A minibinder against bacterial 4-carboxymuconolactone decarboxylase

The binder covered a largely helical surface of bacterial 4-carboxymuconolactone decarboxylase, where exposed phenylalanine, valine and methionine side chains lay among acidic residues and lysines. The binder itself was a chain of 66 residues with three helices, of which the first and third faced this surface.

Target sequence: MENIRKKYEELLGFVPENIEKRLKLAALSDETDAIEIIEKYREKLIYNNPLDKKTQQLVHFALLIGGMHKEPAKLHAKGALKAGATVKELFGVCETAAITGGMPAFSLAVDCVFEAMEKSV

Starting binder sequence: SNEFTEFLKLVAEFLERWDGGNGDFSEDVREFRRLAEKFEANEGNEEIRREIFKEARKLMRELDQQ

This is the structural model for those sequences.
Amino acid sequence: MENIRKKYEELLGFVPENIEKRLKLAALSDETDAIEIIEKYREKLIYNNPLDKKTQQLVHFALLIGGMHKEPAKLHAKGALKAGATVKELFGVCETAAITGGMPAFSLAVDCVFEAMEKSV
Amino acid sequence: SNEFTEFLKLVAEFLERWDGGNGDFSEDVREFRRLAEKFEANEGNEEIRREIFKEARKLMRELDQQ
């Protein structure tokens, strides 16, 4: 399970709280094998994907904004910055969100980018 | 830090165009531009810049509630 934490740190720059809770539950339930299989499958989808890491993060951000899922969208805005996305590229996603979801989607996306930039302020 | 200034200006420009001449966002456009200018003017003042960051987020959340 420590290898799973390392993979998330490499991808996102930290281990999300929901992942830590999932790992703790698996250990308490003696289901370590199950979570390791699931996380290995996720790794294949991320790294054996024709989209580069930056583009994947931007697409994830956009899809999660489309569903109004703020907390996971914020994680992928942070992941996009780590993967080399510019603030202009992230704003491009915010503009796209406005087209499909109007001002509520735009506002949520912008706030996610603000929070993703917090350490840069 | 110039990235945050740039981002604020992009938000203001978008709101101005999105308004379609109604003026519904004219105050917000002015506020985001004011925050961008103030952020740029206060390079090296971490406390003031942090307060500007908080103000920008509050303004954006108020838009979201409309």

All structures and outcomes described here were predictions, with no affinity measurements behind them. Each mutant was made from the parent sequence, meaning the best design up to that point, and compared with it. Residues mentioned with numbers up to 66 belong to the binder, and those with higher numbers to the target.

1. M60L was predicted to be beneficial and entered the parent sequence. On the third helix, Met60 had rested against the target's Phe106, Ser107, Val110 and Phe114. Leucine gave up Phe106, reached Asp111 and kept the rest. Its less flexible, branched side chain may have fitted this partly hydrophobic patch at a lower entropic cost.

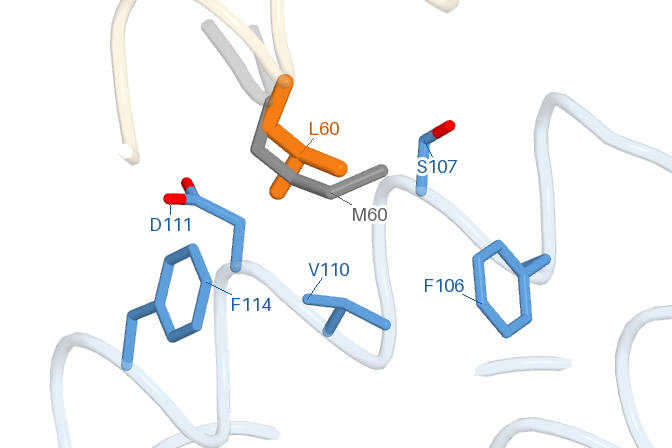
M60L, with the old side chain in gray, the new one in orange, and target residues Phe106, Ser107, Val110, Asp111 and Phe114 in blue. Throughout, dashed lines are the polar contacts of just the one model drawn; some don't hold up in repeat predictions, and the text doesn't count them.

2. With F53W the modelled interface improved, and the mutation was retained. Like the phenylalanine before it, Trp53 on the third helix lay against the target's Phe114, Glu118 and Val121. It also formed a hydrogen bond to the backbone of Phe114. An indole can donate such a bond while a phenyl ring cannot, which plausibly explained the gain.

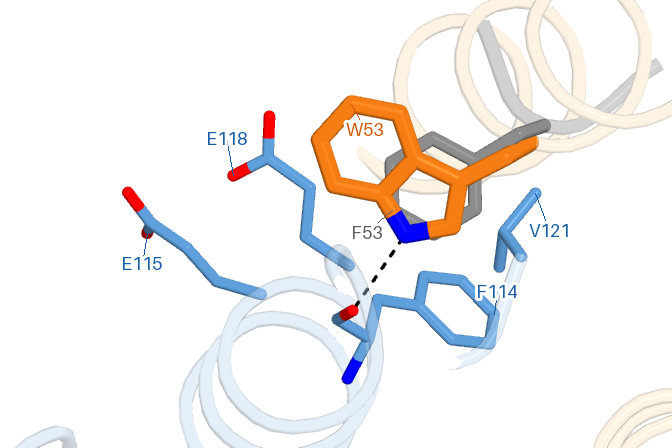
F53W beside target residues Phe114, Glu115, Glu118 and Val121.

3. The pair F7Y and F39Y was predicted to be strongly deleterious and was discarded. Phe7 on the first helix had nestled among the target's Val87, Phe91, Val110, Val113 and Phe114. Tyr7 hydrogen-bonded to the Val110 backbone and reached Met117 but lost Phe91, while Tyr39 on the second helix lost the contact with Val121. Hydroxyl groups may have suited these nonpolar sites poorly, although neither mutation was tested alone.

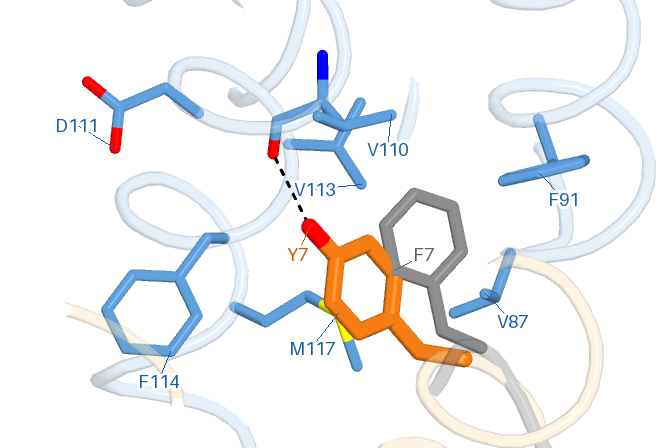
F7Y among target residues including Val87, Phe91, Val110, Phe114 and Met117.

4. Together, T11T's parent valine replaced as V11T and the mutation L60I were expected to enhance affinity, and both were carried forward. On the first helix, Val11 had touched the target's Phe91, Phe106 and Val110, whereas threonine met only Phe106. Ile60 kept all of leucine's partners, and new contacts joined the binder's Phe32 to Phe114 and Arg61 to Asp111. This comparison alone could not apportion the credit.

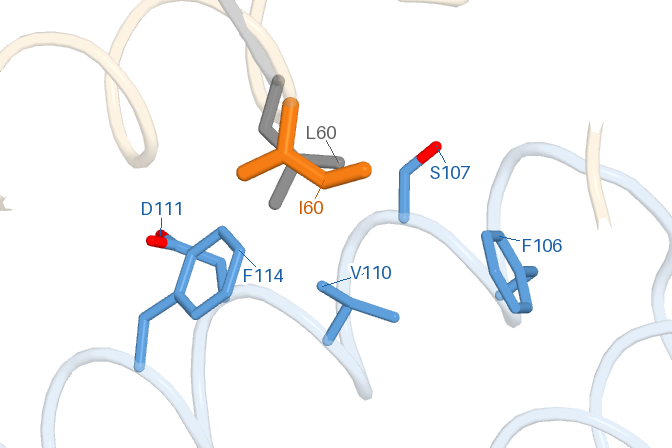
L60I with target residues Phe106, Ser107, Val110, Asp111 and Phe114.

5. The mutant carrying L10G and F14I was far inferior by the score and was dropped. In the parent's first helix, Leu10 had covered the target's Lys88 and Phe91, and Phe14 had spanned Phe91, Glu95, Ala98 and Phe106. The mutant could not be placed reliably on the target, so its contacts were unknown. Both mutations removed hydrophobic bulk, and glycine may also have loosened the helix.

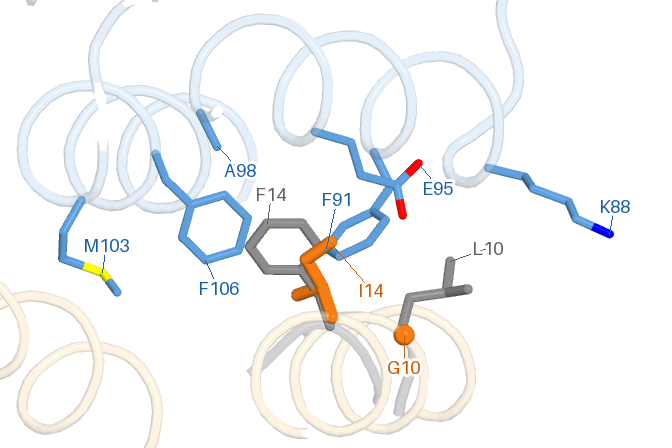
L10G and F14I with target residues including Lys88, Phe91, Glu95, Ala98 and Phe106.

6. Combining L10Q with I60D was predicted to be very harmful, and neither was kept. Gln10 held on to the target's Phe91 but not Lys88. Asp60 lost isoleucine's contacts with Ser107 and Val110 and brought a negative charge close to the target's Asp111. Repulsion and poorer packing were likely causes, though the share of each mutation remained unresolved.

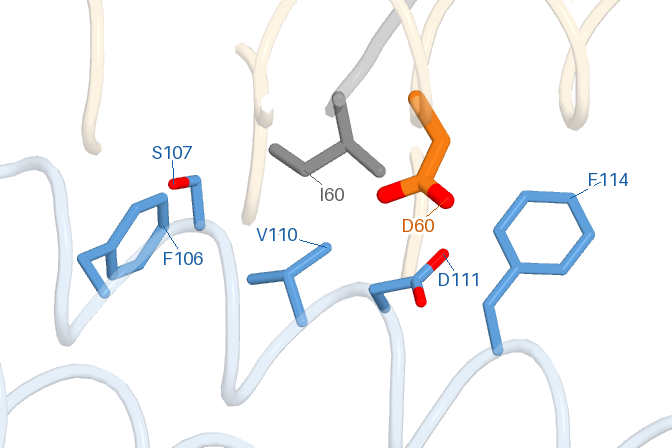
I60D near target residues Ser107, Val110, Asp111 and Phe114.

7. E6V was predicted to be neutral, so the parent sequence stood. Glutamate and valine at this first-helix position both leaned on the target's Val87, which suggested that the contact did not depend on charge.

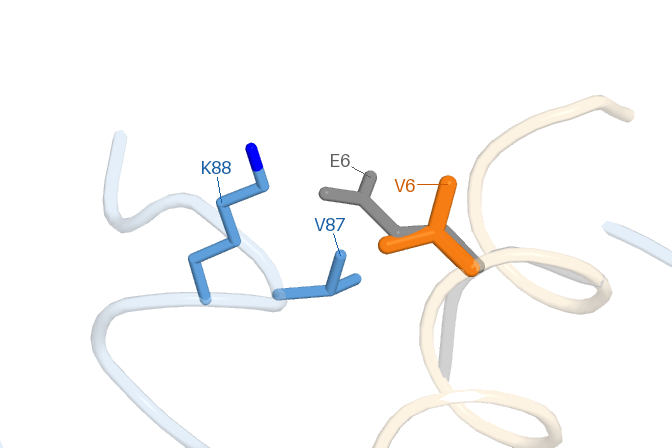
E6V beside target residues Val87 and Lys88.

8. R57K was expected to reduce affinity sharply and was rejected. From the third helix, Arg57 had formed salt bridges with the target's Asp111 and Glu115 and lain against Phe114 and Glu115, despite the like charge of Lys70 nearby. Lysine retained only Phe114. A positive charge was apparently not enough to replace arginine's longer reach and broad guanidinium group.

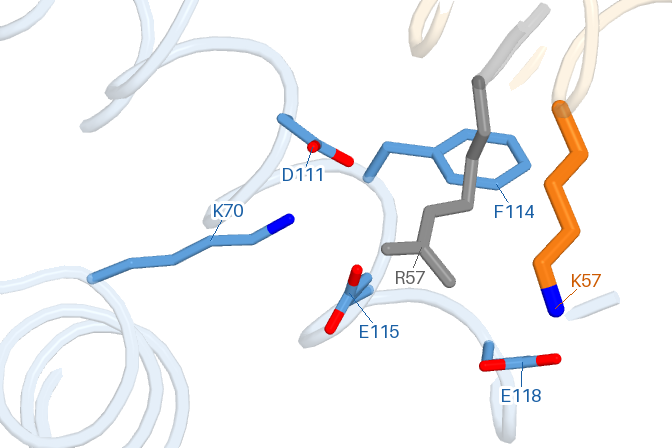
R57K with target residues Lys70, Asp111, Phe114, Glu115 and Glu118.

9. R57L was predicted to be harmless, but offered no gain and was not adopted. Leucine gave up the salt bridges, yet stayed against the target's Phe114 and Glu115 and removed the like charge near Lys70. Elsewhere, the binder's Glu6 gained a salt bridge with Lys88. These changes may have offset the loss, and the packing against Glu115, shared by arginine and leucine but not lysine, perhaps mattered more than charge.

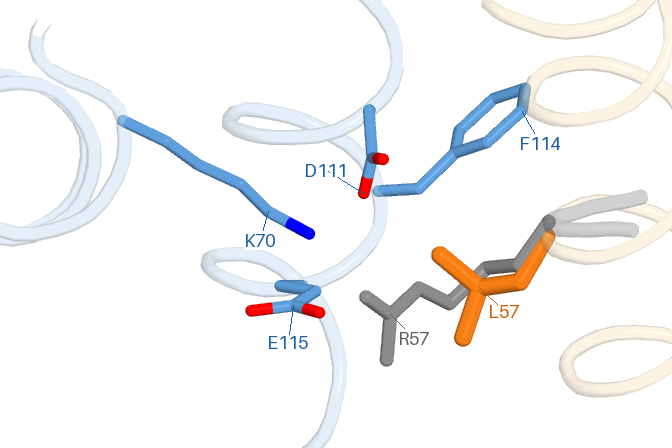
R57L with target residues Lys70, Asp111, Phe114 and Glu115.

10. After D64S the modelled interface was about as good as before, and aspartate stayed. Near the end of the third helix, Asp64 had touched the target's Met103 and Pro104, while serine only grazed Pro104 and Ser107. These peripheral contacts seemed to contribute little.

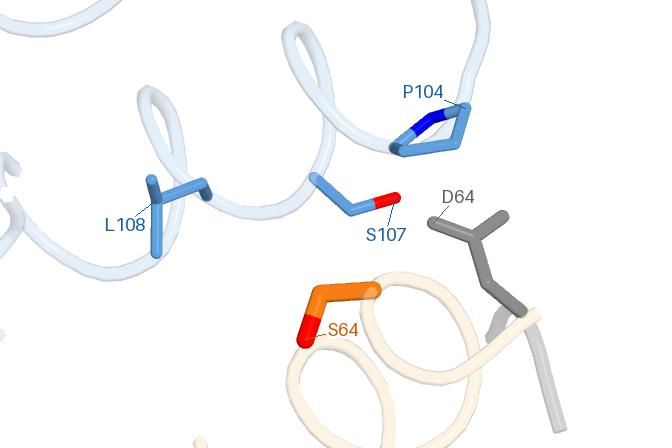
D64S near target residues Pro104, Ser107 and Leu108, with the old binder superimposed on the new pose.

11. The reversion T11V was roughly level with the parent by the score, and threonine remained. Valine regained the target's Phe91 and Val110 alongside Phe106, while the binder's Phe7 lost Val110. Since either residue served at position 11, the gain in the fourth mutant probably came from L60I.

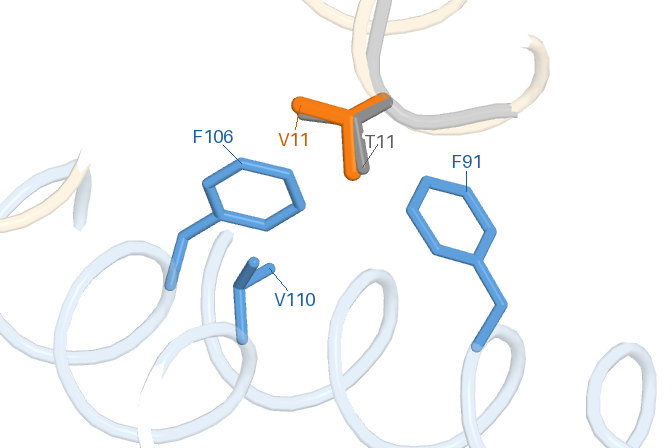
T11V facing target residues Phe91, Phe106 and Val110.

12. E43L was predicted to be helpful and joined the parent sequence. Neither glutamate nor leucine at this loop position made a lasting contact with the target, although the binder's Arg49 now reached Val121. The loop may have influenced how the third helix lay, but direct contacts did not explain the result.

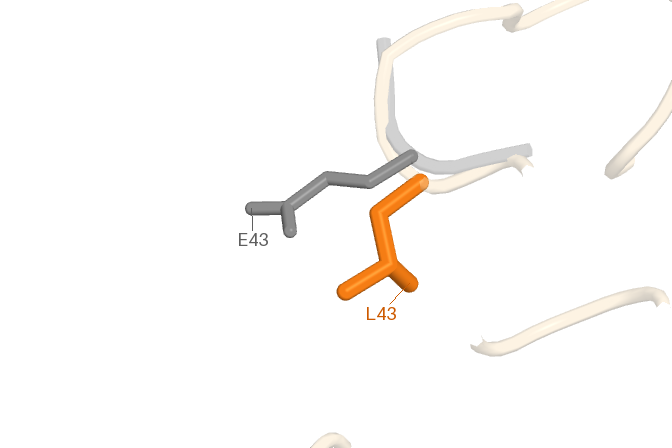
E43L, with no target residue near enough to be shown.

13. With R49Q the modelled interface deteriorated, so arginine was retained. Early in the third helix, Arg49 had rested on the target's Val121, which glutamine scarcely reached. The shorter side chain may have covered this valine less well, and the loss of positive charge near an acidic surface may also have counted.

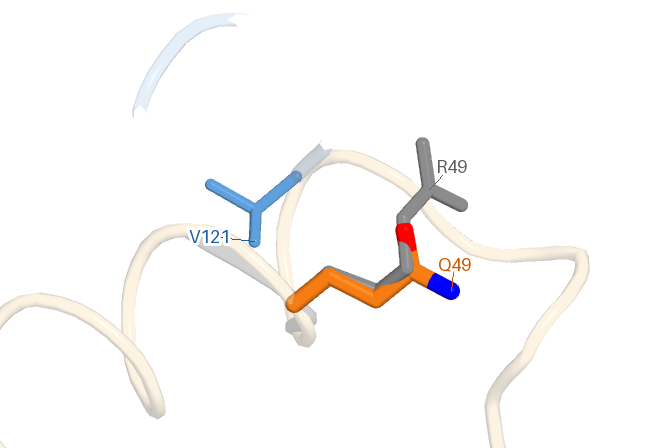
R49Q beside target residue Val121.

14. F14I, now made alone, was predicted to be highly deleterious and was set aside. Isoleucine still met the target's Phe91, Glu95 and Phe106 but no longer reached Ala98. A broad aromatic ring probably filled this patch better than a compact branched side chain. This mutation could therefore have explained much of the fifth mutant's decline, without showing that L10G was tolerated.

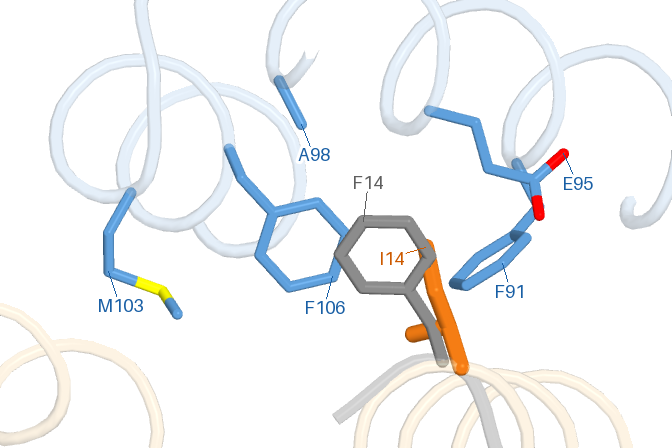
F14I among target residues Phe91, Glu95, Ala98, Met103 and Phe106.

15. R50M was expected to leave affinity essentially unchanged and was not carried forward. Arg50 on the third helix had formed a salt bridge with the target's Glu118, whereas methionine settled against Val121. The hydrophobic contact may have compensated for the ionic one, or neither may have mattered much.

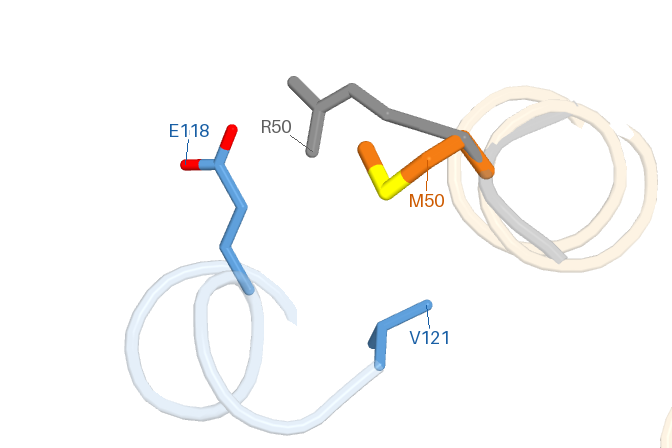
R50M with target residues Glu118 and Val121.

16. R49D was far inferior by the score, and the parent sequence again stood. Arginine had contacted the target's Val121, but the mutant gave no trustworthy bound arrangement for comparison. Aspartate is shorter than glutamine and could have been repelled by the target's acidic residues, so either length or charge might have explained the trend at this position.

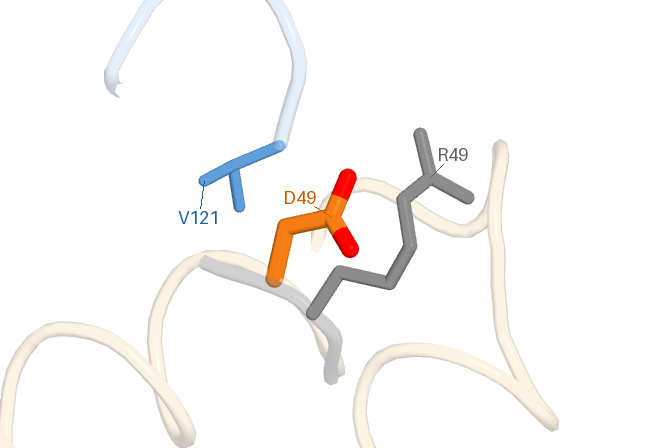
R49D near target residue Val121, with the mutant superimposed on the earlier design's pose.

17. I52T together with A56T was expected to reduce affinity, and both third-helix mutations were dropped. Position 52 had no persistent target contact in either form. Thr56 touched the target's Phe114 as alanine had, but the binder's Phe32 lost that ring. Crowding near Phe114 or a less stable helix might have been responsible, and the two mutations could not be separated.

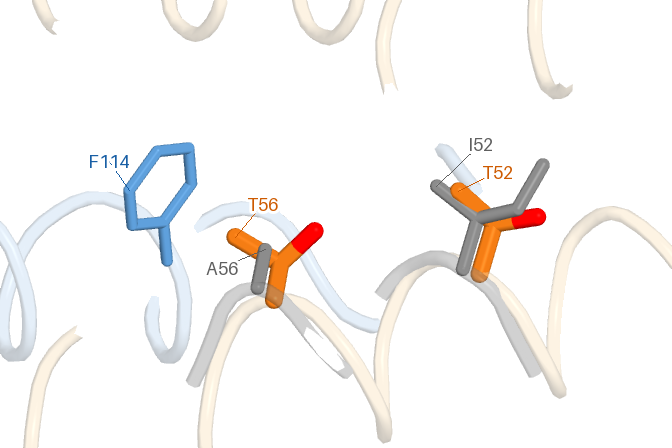
I52T and A56T with target residue Phe114.

18. With W53F and E55R the modelled interface deteriorated greatly, and neither was retained. Phe53 lost tryptophan's backbone hydrogen bond and its packing against the target's Phe114, Glu118 and Val121. Position 55, on the same helix, made no stable target contact before or after. The result agreed with the earlier preference for tryptophan, but phenylalanine had packed here in the starting design, and E55R may have contributed.

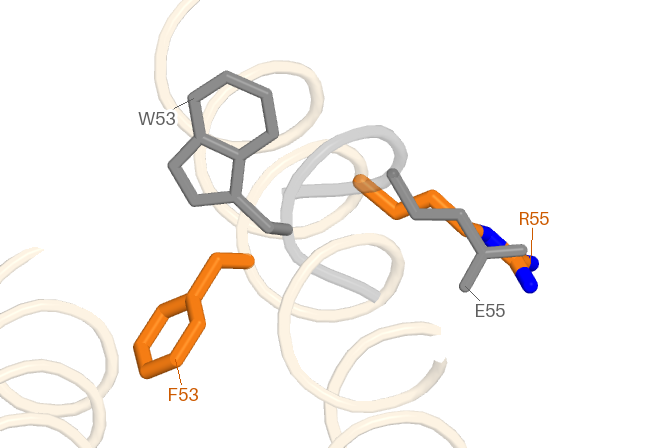
W53F and E55R, with the old binder superimposed on the new pose and no target residue near enough to be shown.

The best design overall was the twelfth mutant, which differed from the start by V11T, E43L, F53W and M60I. It was far superior to the starting design by the score, and its interface was predicted with confidence.

Final binder sequence: SNEFTEFLKLTAEFLERWDGGNGDFSEDVREFRRLAEKFEANLGNEEIRREIWKEARKLIRELDQQ

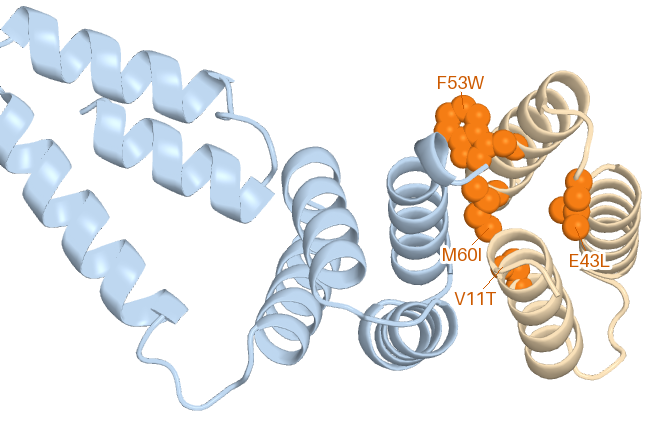
The final complex, with the target in pale blue, the binder in pale orange and the side chains that differ from the start as orange spheres.

The predictions favored a binder that covered the target's Phe91, Phe106, Val110 and Phe114 with well-fitted nonpolar side chains. On the first helix this meant phenylalanine at position 14 and probably Phe7 and Leu10, which were changed only in double mutants. On the third helix it meant tryptophan at 53, able both to pack and to donate a hydrogen bond, a branched hydrophobic residue such as isoleucine at 60, and arginine at 49 to reach Val121. Position 57 accepted arginine or leucine, each lying against Phe114 and Glu115. Leucine was favored at loop position 43 despite making no direct contact, while positions 6, 11, 50 and 64 tolerated the alternatives tried.

The predictions argued against isoleucine at 14, lysine at 57, and glutamine or especially aspartate at 49. With less certainty, because the mutations came in pairs, they also disfavored an acidic residue facing the target's Asp111 from position 60, and added polar groups at the packing positions 7, 10, 39 and 56.